# Reading the interface of a helical minibinder

The starting design is an 82-residue minibinder whose three helices lie against a largely helical surface of its target, a DUF3592 domain-containing protein from Burkholderiales.

Target sequence: MDYRLWFAAIGFASVLAMWGFHRFGRTKANEHLQARGVLVEGEVLKCNVQGSRFIWTEITFTYAPEGGQPPVTVTRKLDGRVLLEAGQRVPVRYLRSHPKVSILVGYEKRHDAC

Starting binder sequence: SKLIEMYIIAIIIELIFIYIYIKDLKKTKDPKEKKEITILLIIHLIQLSILLYRLLAIIWRRNNPPYGEQDEILDAYLEEQQ

Modelled complex:
């Protein structure tokens, strides 16, 4: 009987630990990107406001990583209504180790699920 | 992906626990103990279902940009810590 209770406790603890790790790991990863990311100037390609009850904005932007690397184009979700125009220049931080991993500077708190 | 690996390991552990519980359930003849093992087995099936759902959601998000961006950021961070 005791080992069965231990197995149940381990299973429950592992589910909680995975949830907590996922939840707080995203926060730490975003803080790391904000602190250590390489700052470059990017360009907005398009900006679409979505939703009706819970509004979010899908922004597609492009930037050239340092070292003559080819341009990177990414789409990000931001909480709430964000109004940016195509052609508008925006500051971008990307990870040097993974140049496709990036955020828009000035909207850090609006990046969804972080 | 480290995140996917972590979920797969947790699922394997749950399957091992479920196997042990099923084996014990077949061996037990006391109705009271049988009921207790069944309740614990149901708990583990719920835990397994949660883990499977979360793993499938991660896989779906990876295949459907831009919904996987936060997982990408987390995976990149984890790879840098290696």
């Amino acid at each position: 009987m005791d080992y069965r209770l231990w197995f149940a406790a381990i299973g429950f603890a592992s589910v909680l630990a995975m949830w907590g790790f996922h939840r707080f790991g995203r926060t730490k990863a975003n803080e790391h990107l904000q602190a250590r990311g390489v700052l470059v100037e990017g360009e907005v390609l398009k900006c679409n406001v979505q939703g009706s009850r819970f509004i979010w904005t899908e922004i597609t932007f492009t930037y050239a990583p340092e070292g003559g690397q080819p341009p990177v184009t990414v789409t990000r979700k931001l909480d709430g209504r964000v109004l940016l125009e195509a052609g508008q220049r925006v500051p971008v931080r990307y990870l040097r180790s993974h140049p496709k991993v990036s955020i828009l500077v000035g909207y850090e708190k609006r990046h969804d699920a972080c | 992906s480290k995140l996917i690996e972590m979920y797969i390991i947790a699922i394997i552990i749950e399957l091992i626990f479920i196997y042990i519980y099923i084996k014990d359930l077949k061996k037990t003849k006391d109705p009271k103990e049988k009921k207790e093992i069944t309740i614990l087995l149901i708990i583990h099936l719920i835990q397994l279902s949660i883990l499977l759902y979360r793993l499938l959601a991660i896989i779906w998000r990876r295949n459907n940009p831009p919904y996987g961006e936060q997982d990408e950021i987390l995976d990149a961070y984890l790879e840098e810590q290696q």

Binder helices 1 and 2 follow the target's helix from Y3 to R26. A binder loop then meets a strand at target T75 and K77, and helix 3 lies across target G25, A29 and V101. Nothing here is measured: all structures and effects on binding are computed.

## E72F

Is E72F deleterious to binding? Yes, it is predicted to be. On binder helix 3, glutamate and phenylalanine alike only graze target V101. The contacts do not explain the loss, though an exposed ring may be a liability. The starting design remains the current lead.

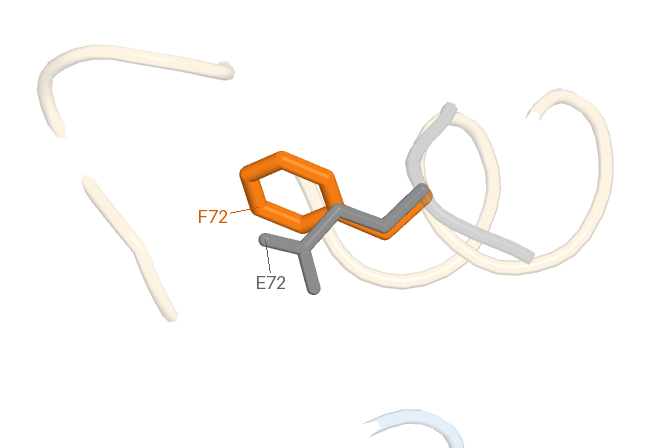
E72F is shown with the old side chain gray and the new orange; target residues, blue in close-ups, are too distant to appear here. Throughout, dashed lines are the polar contacts of just the one model drawn; some don't hold up in repeat predictions, and the text doesn't count them.

## E69I

What does E69I do to the interaction? It tightens it in the model, and this candidate becomes the current lead. On helix 3, isoleucine gives up glutamate's salt bridge to target R76 but still rests against that arginine. Nonpolar contact may suit this spot better than charge pairing.

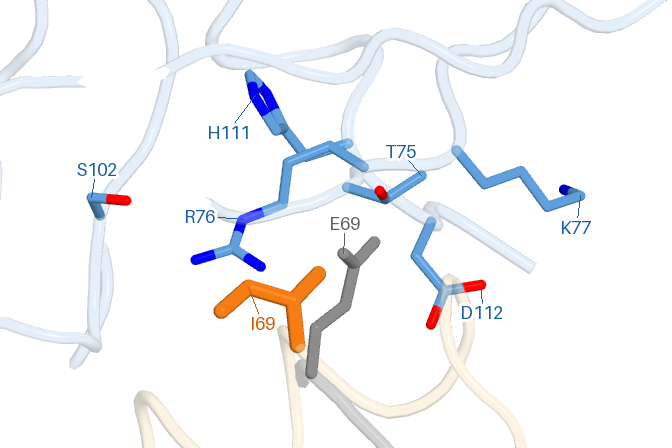
E69I is shown near target R76, K77 and H111.

## Q47M and L51H

Should Q47M with L51H keep, gain or lose binding? A gain is predicted, and both edits are carried forward. On helix 2, methionine retains target G11 and V15 and adds F12, a natural partner for its flexible, nonpolar chain. Histidine retains target V15, reaches M18 and hydrogen-bonds to S14. Broader coverage probably helps, but neither edit can take sole credit.

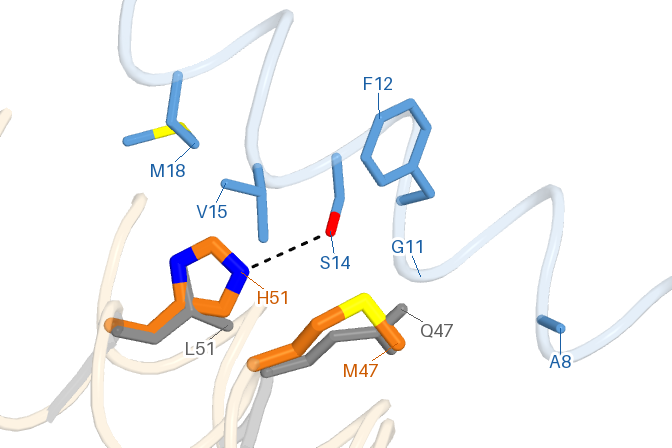
Q47M and L51H are shown with target F12, S14, V15 and M18.

## Y7G and E33D

What is the verdict on Y7G with E33D? Neutral, by prediction, so the current lead stays. On helix 1, glycine loses tyrosine's hydrogen bond to target H22 and most contact with M18. On helix 2, aspartate preserves the salt bridge to target R4. New contacts, including a hydrogen bond from binder D71 to target H22, may compensate.

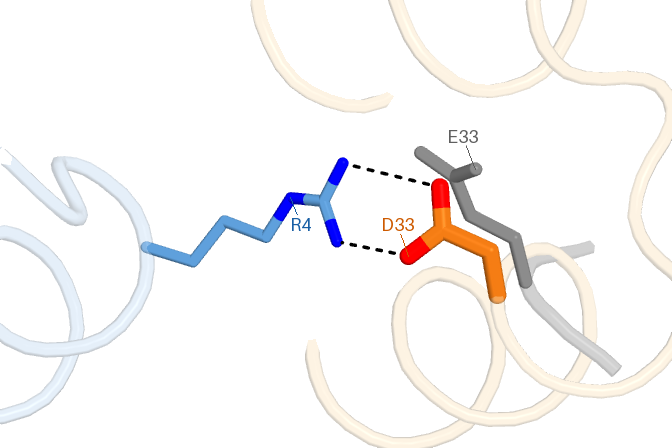
E33D is shown beside target R4.

## L74K

Would L74K tighten or loosen the grip? Loosen it greatly, the model predicts. Leucine on helix 3 covers the small target residues G25 and A29, while lysine also reaches target F21 and R26. A positive charge on a nonpolar patch, next to an arginine, is the likely problem.

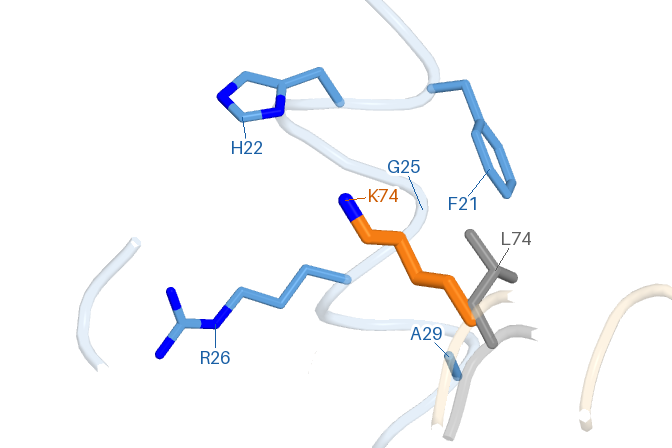
L74K is shown with target F21, G25, R26 and A29.

## I69E

Does I69E improve recognition of the target? No, predicted recognition worsens, and isoleucine stays. The restored glutamate still touches target R76 and adds hydrogen bonds to target H111 and the K77 backbone. These may not repay the cost of stripping water from a carboxylate.

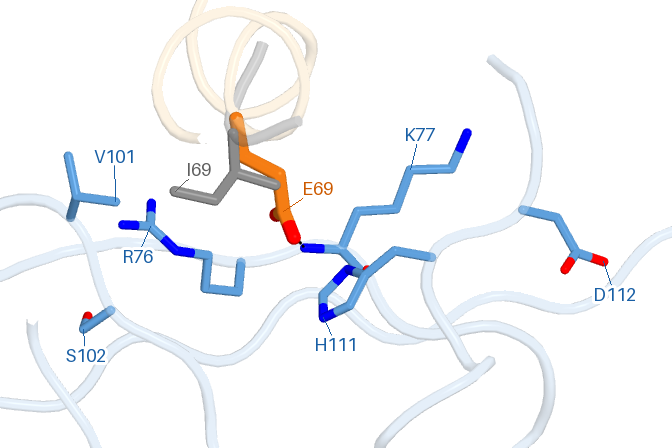
I69E is shown with target R76, K77 and H111.

## M47I and A76I

Are M47I and A76I together deleterious? Yes, binding is expected to suffer. Isoleucine at 47 loses methionine's contact with target F12, while isoleucine at 76, on helix 3, adds target L95 and V101 to H98. The loss may outweigh the additions, but the two edits cannot be separated.

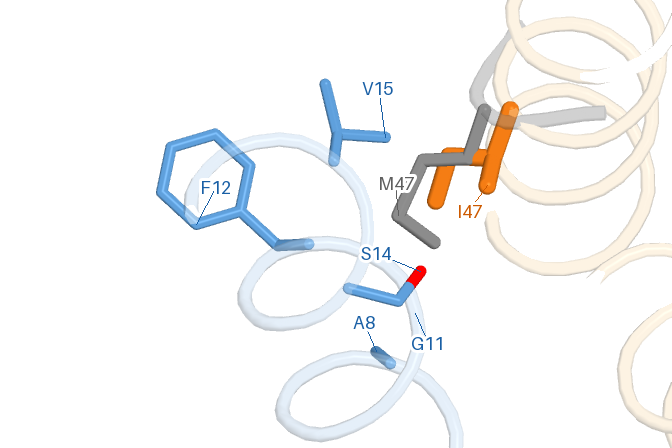
M47I is shown with target G11, F12 and V15.

## E33L

What does E33L do to the interaction? Nothing notable; the modelled interaction holds, and the edit is not adopted. Leucine trades the salt bridge with target R4 for contact with target M1, suggesting that this charge pair is replaceable.

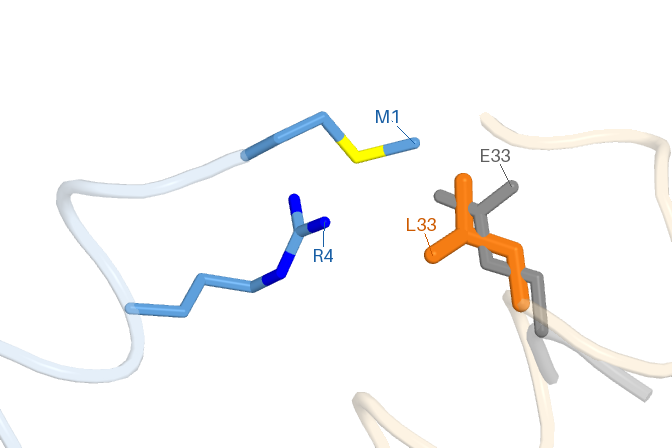
E33L is shown with target M1 and R4.

## Y21I and M47H

Is the candidate with Y21I and M47H expected to keep, gain or lose binding? It is expected to gain, and becomes the current lead. On helix 1, isoleucine keeps target F7 but drops tyrosine's contacts with target Y3 and R4. Histidine meets target G11, F12 and V15, as methionine does.

Nearby, binder L40 gains target F7 and A8, and binder E36 pairs with target R4, although binder H51 loses its bond to target S14. The helices may be settling more snugly, through either edit or both.

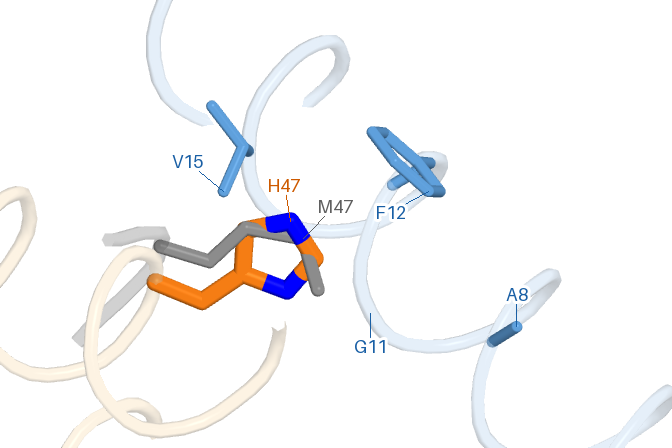
M47H is shown with target G11, F12 and V15.

## P66A and L74F

What is the verdict on P66A with L74F? Detrimental, in the prediction. The loop proline lies against target E58, T75, R76 and K77. Alanine loses target E58 and exchanges packing on K77 for a backbone hydrogen bond. Phenylalanine extends leucine's footprint to target F21, H22 and R26, yet that extra reach does not rescue the pair.

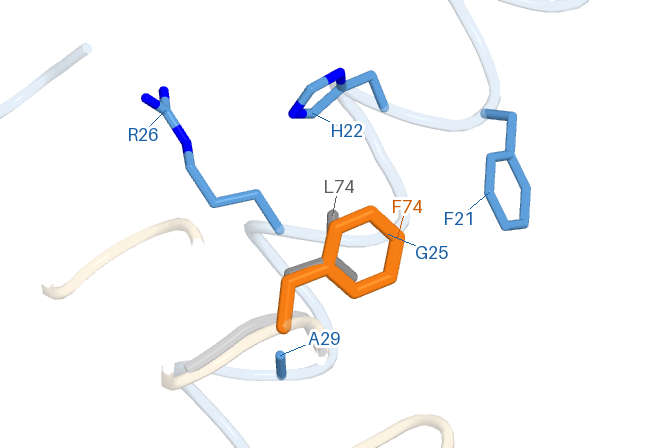
L74F is shown with target F21, H22, G25, R26 and A29.

## P66A and E72Q

Would P66A with E72Q tighten or loosen the grip? The computed grip loosens. Alanine again bonds to the backbone of target K77, but of proline's packing partners keeps only target T75. Glutamine, like glutamate, merely brushes target V101, so the loop edit looks the likelier cause.

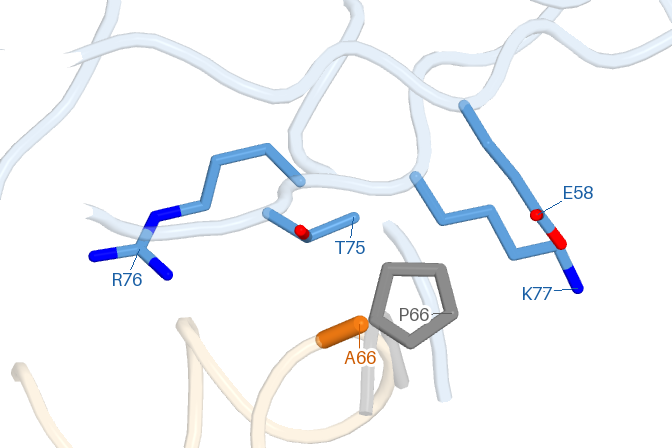
P66A is shown with target E58, T75, R76 and K77.

## E72Q and L74F

Do E72Q and L74F improve recognition? No, it worsens in the model. Position 72 stays at the fringe of target V101, and phenylalanine adds target F21 and H22. Binder D71 loses its hydrogen bond to target H22, which might contribute, but neither edit is isolated.

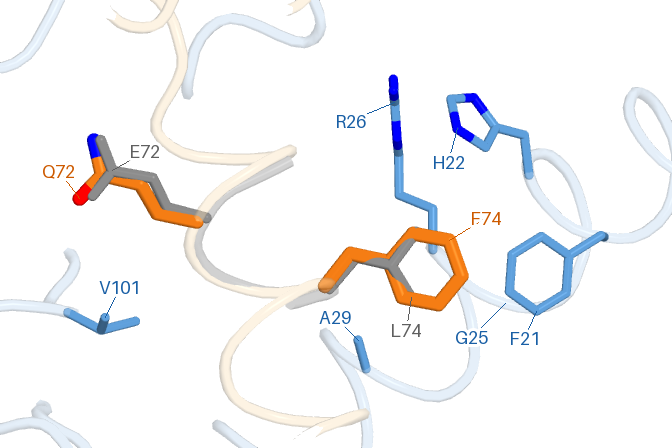
L74F and E72Q are shown with target F21, H22, G25 and V101.

## I39K

Is I39K deleterious to binding? No, it is predicted to be neutral, and the current lead stands. Neither side chain at this helix 2 position makes lasting contact with the target, which probably explains why a charge is tolerated.

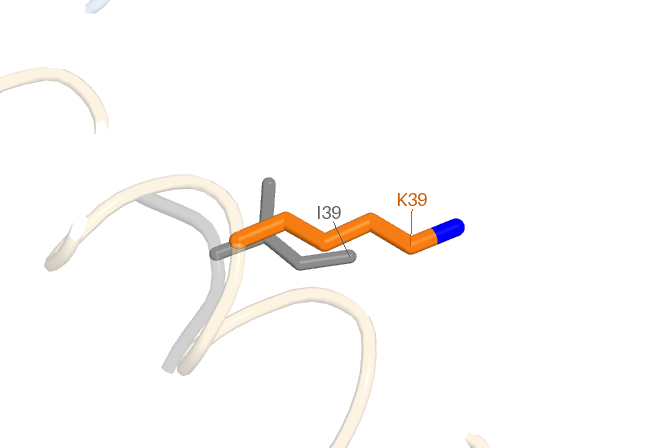
I39K is shown with no target residue near enough to draw.

## L40I and Y67D

What do L40I and Y67D do to the interaction? They loosen it sharply, by prediction. On helix 2, isoleucine keeps target R4 but loses F7 and A8, perhaps because it branches closer to the backbone than leucine. In the loop, aspartate replaces tyrosine's packing against target K77 with a salt bridge. Either loss of nonpolar contact could be costly.

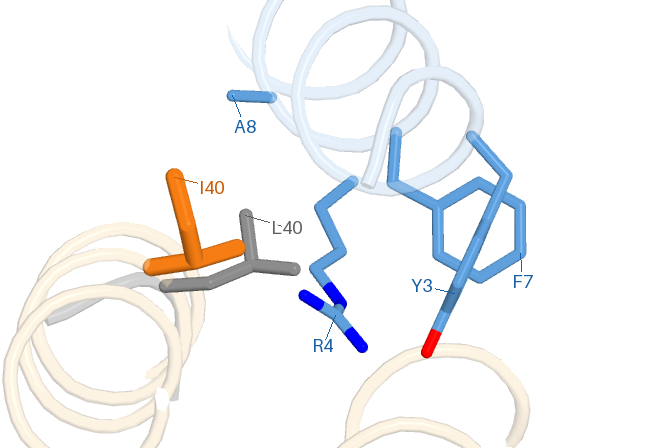
L40I is shown with target R4, F7 and A8.

## I4E and P66A

Should I4E with P66A keep, gain or lose binding? A loss is expected. Position 4, on helix 1, has no persistent target partner before or after. Alanine again gives up packing against target E58 and K77, pointing suspicion at the loop.

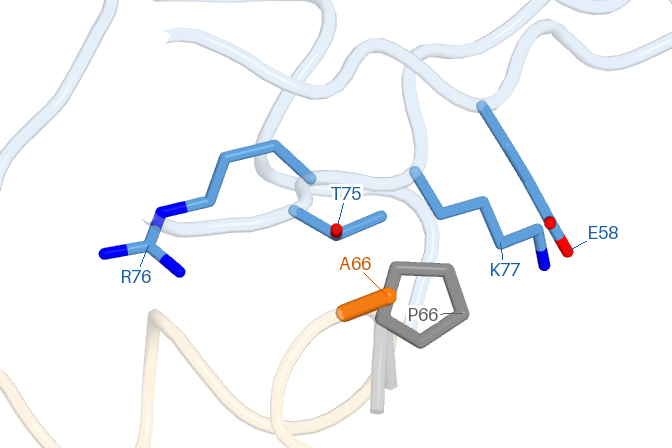
P66A is shown beside target E58, T75, R76 and K77.

## K2I and P66A

And the verdict on K2I with P66A? The model finds it detrimental. Neither residue at position 2, on helix 1, steadily engages the target, while the packing at 66 shrinks to target T75. The recurring alanine is the simplest explanation.

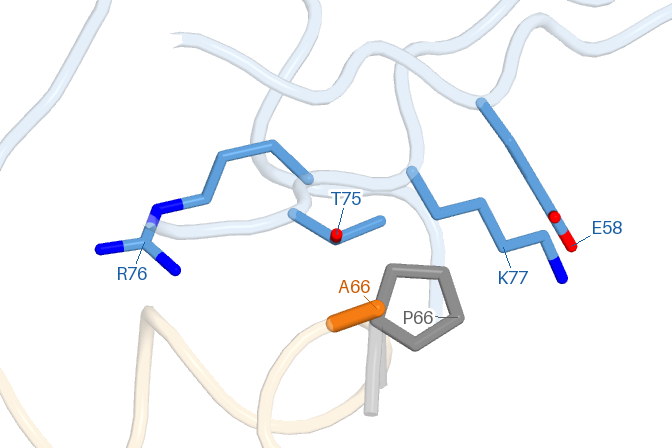
P66A is shown near target E58, T75, R76 and K77.

## P66A

Would P66A alone tighten or loosen the grip? Loosen it, the model says, and now the edit is isolated. Alanine gains the backbone hydrogen bond to target K77 but loses packing there and at target E58. Proline's ring probably both fills this space and stiffens the loop. This edit could account for the setbacks in the earlier pairs containing it.

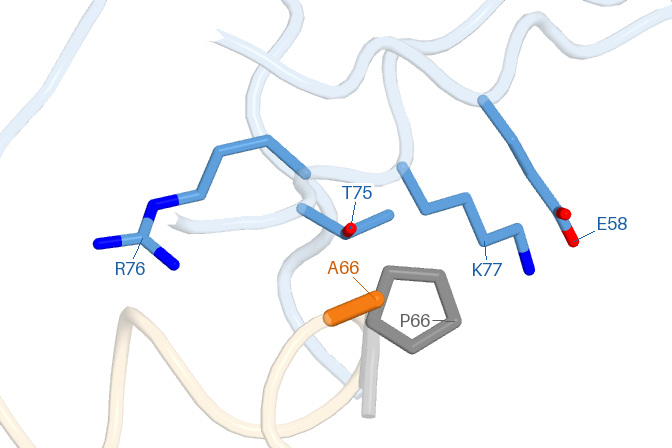
P66A is shown alongside target E58, T75, R76 and K77.

## L3A and E80K

Do L3A and E80K improve recognition? No, computed recognition worsens. On helix 1, alanine scarcely reaches target H22, where leucine sits firmly. On helix 3, lysine forfeits glutamate's hydrogen bonds to target H32 and S97 and finds no stable replacement. Either loss could matter.

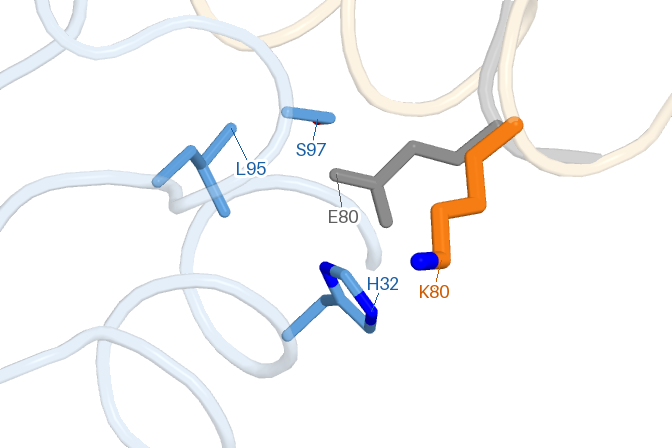
E80K is shown with target H32, L95 and S97.

## Y53K and L74F

Are Y53K and L74F deleterious? No, the pair is predicted to be neutral, and is not adopted. Position 53, on helix 2, has no steady target contact either way, while phenylalanine again adds target F21, H22 and R26. The ring can evidently be accommodated, at least alongside Y53K.

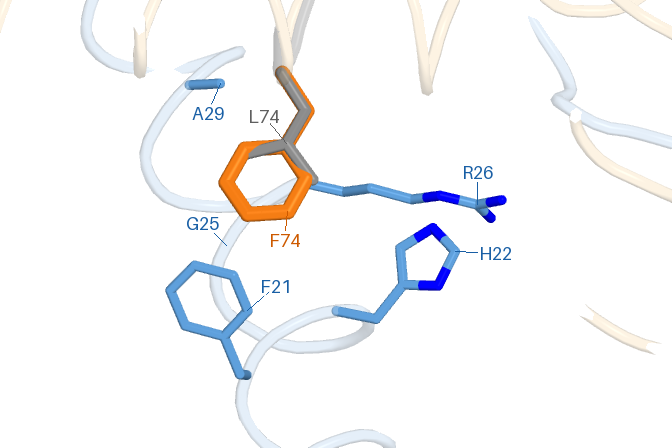
L74F is shown beside target F21, H22, G25, R26 and A29.

## What this target wants

The best design is the candidate formed by adding Y21I and M47H. Relative to the start it carries Y21I, Q47H, L51H and E69I, and it is predicted to bind far better, with a confidently modelled interface.

Final binder sequence: SKLIEMYIIAIIIELIFIYIIIKDLKKTKDPKEKKEITILLIIHLIHLSIHLYRLLAIIWRRNNPPYGIQDEILDAYLEEQQ

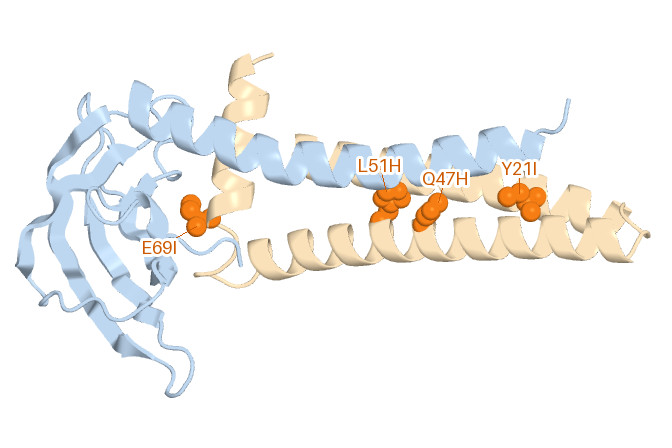
The final complex is shown with the target pale blue, the binder pale orange and side chains that differ from the start as orange spheres.

Along the target's helix, the predictions favor nonpolar binder residues F17, I20, I21 and L40 around target F7, and binder histidines 47 and 51 over target F12, V15 and M18. Support for individual choices here rests on contacts and paired edits. Farther along, they favor proline at binder 66 against the strand, isoleucine over glutamate at 69, and an uncharged, nonpolar residue at 74, where leucine suffices. Less certainly, they favor keeping binder L3, Y67 and the hydrogen-bonding E80.

The predictions argue most strongly against lysine at 74 and against L40I combined with Y67D, and also against alanine at 66 and phenylalanine at 72. Binder positions 33 and 39 tolerate the edits tried. Overall, this target appears to prefer well-fitted packing, and an added hydrogen bond or salt bridge is no assurance of a predicted gain.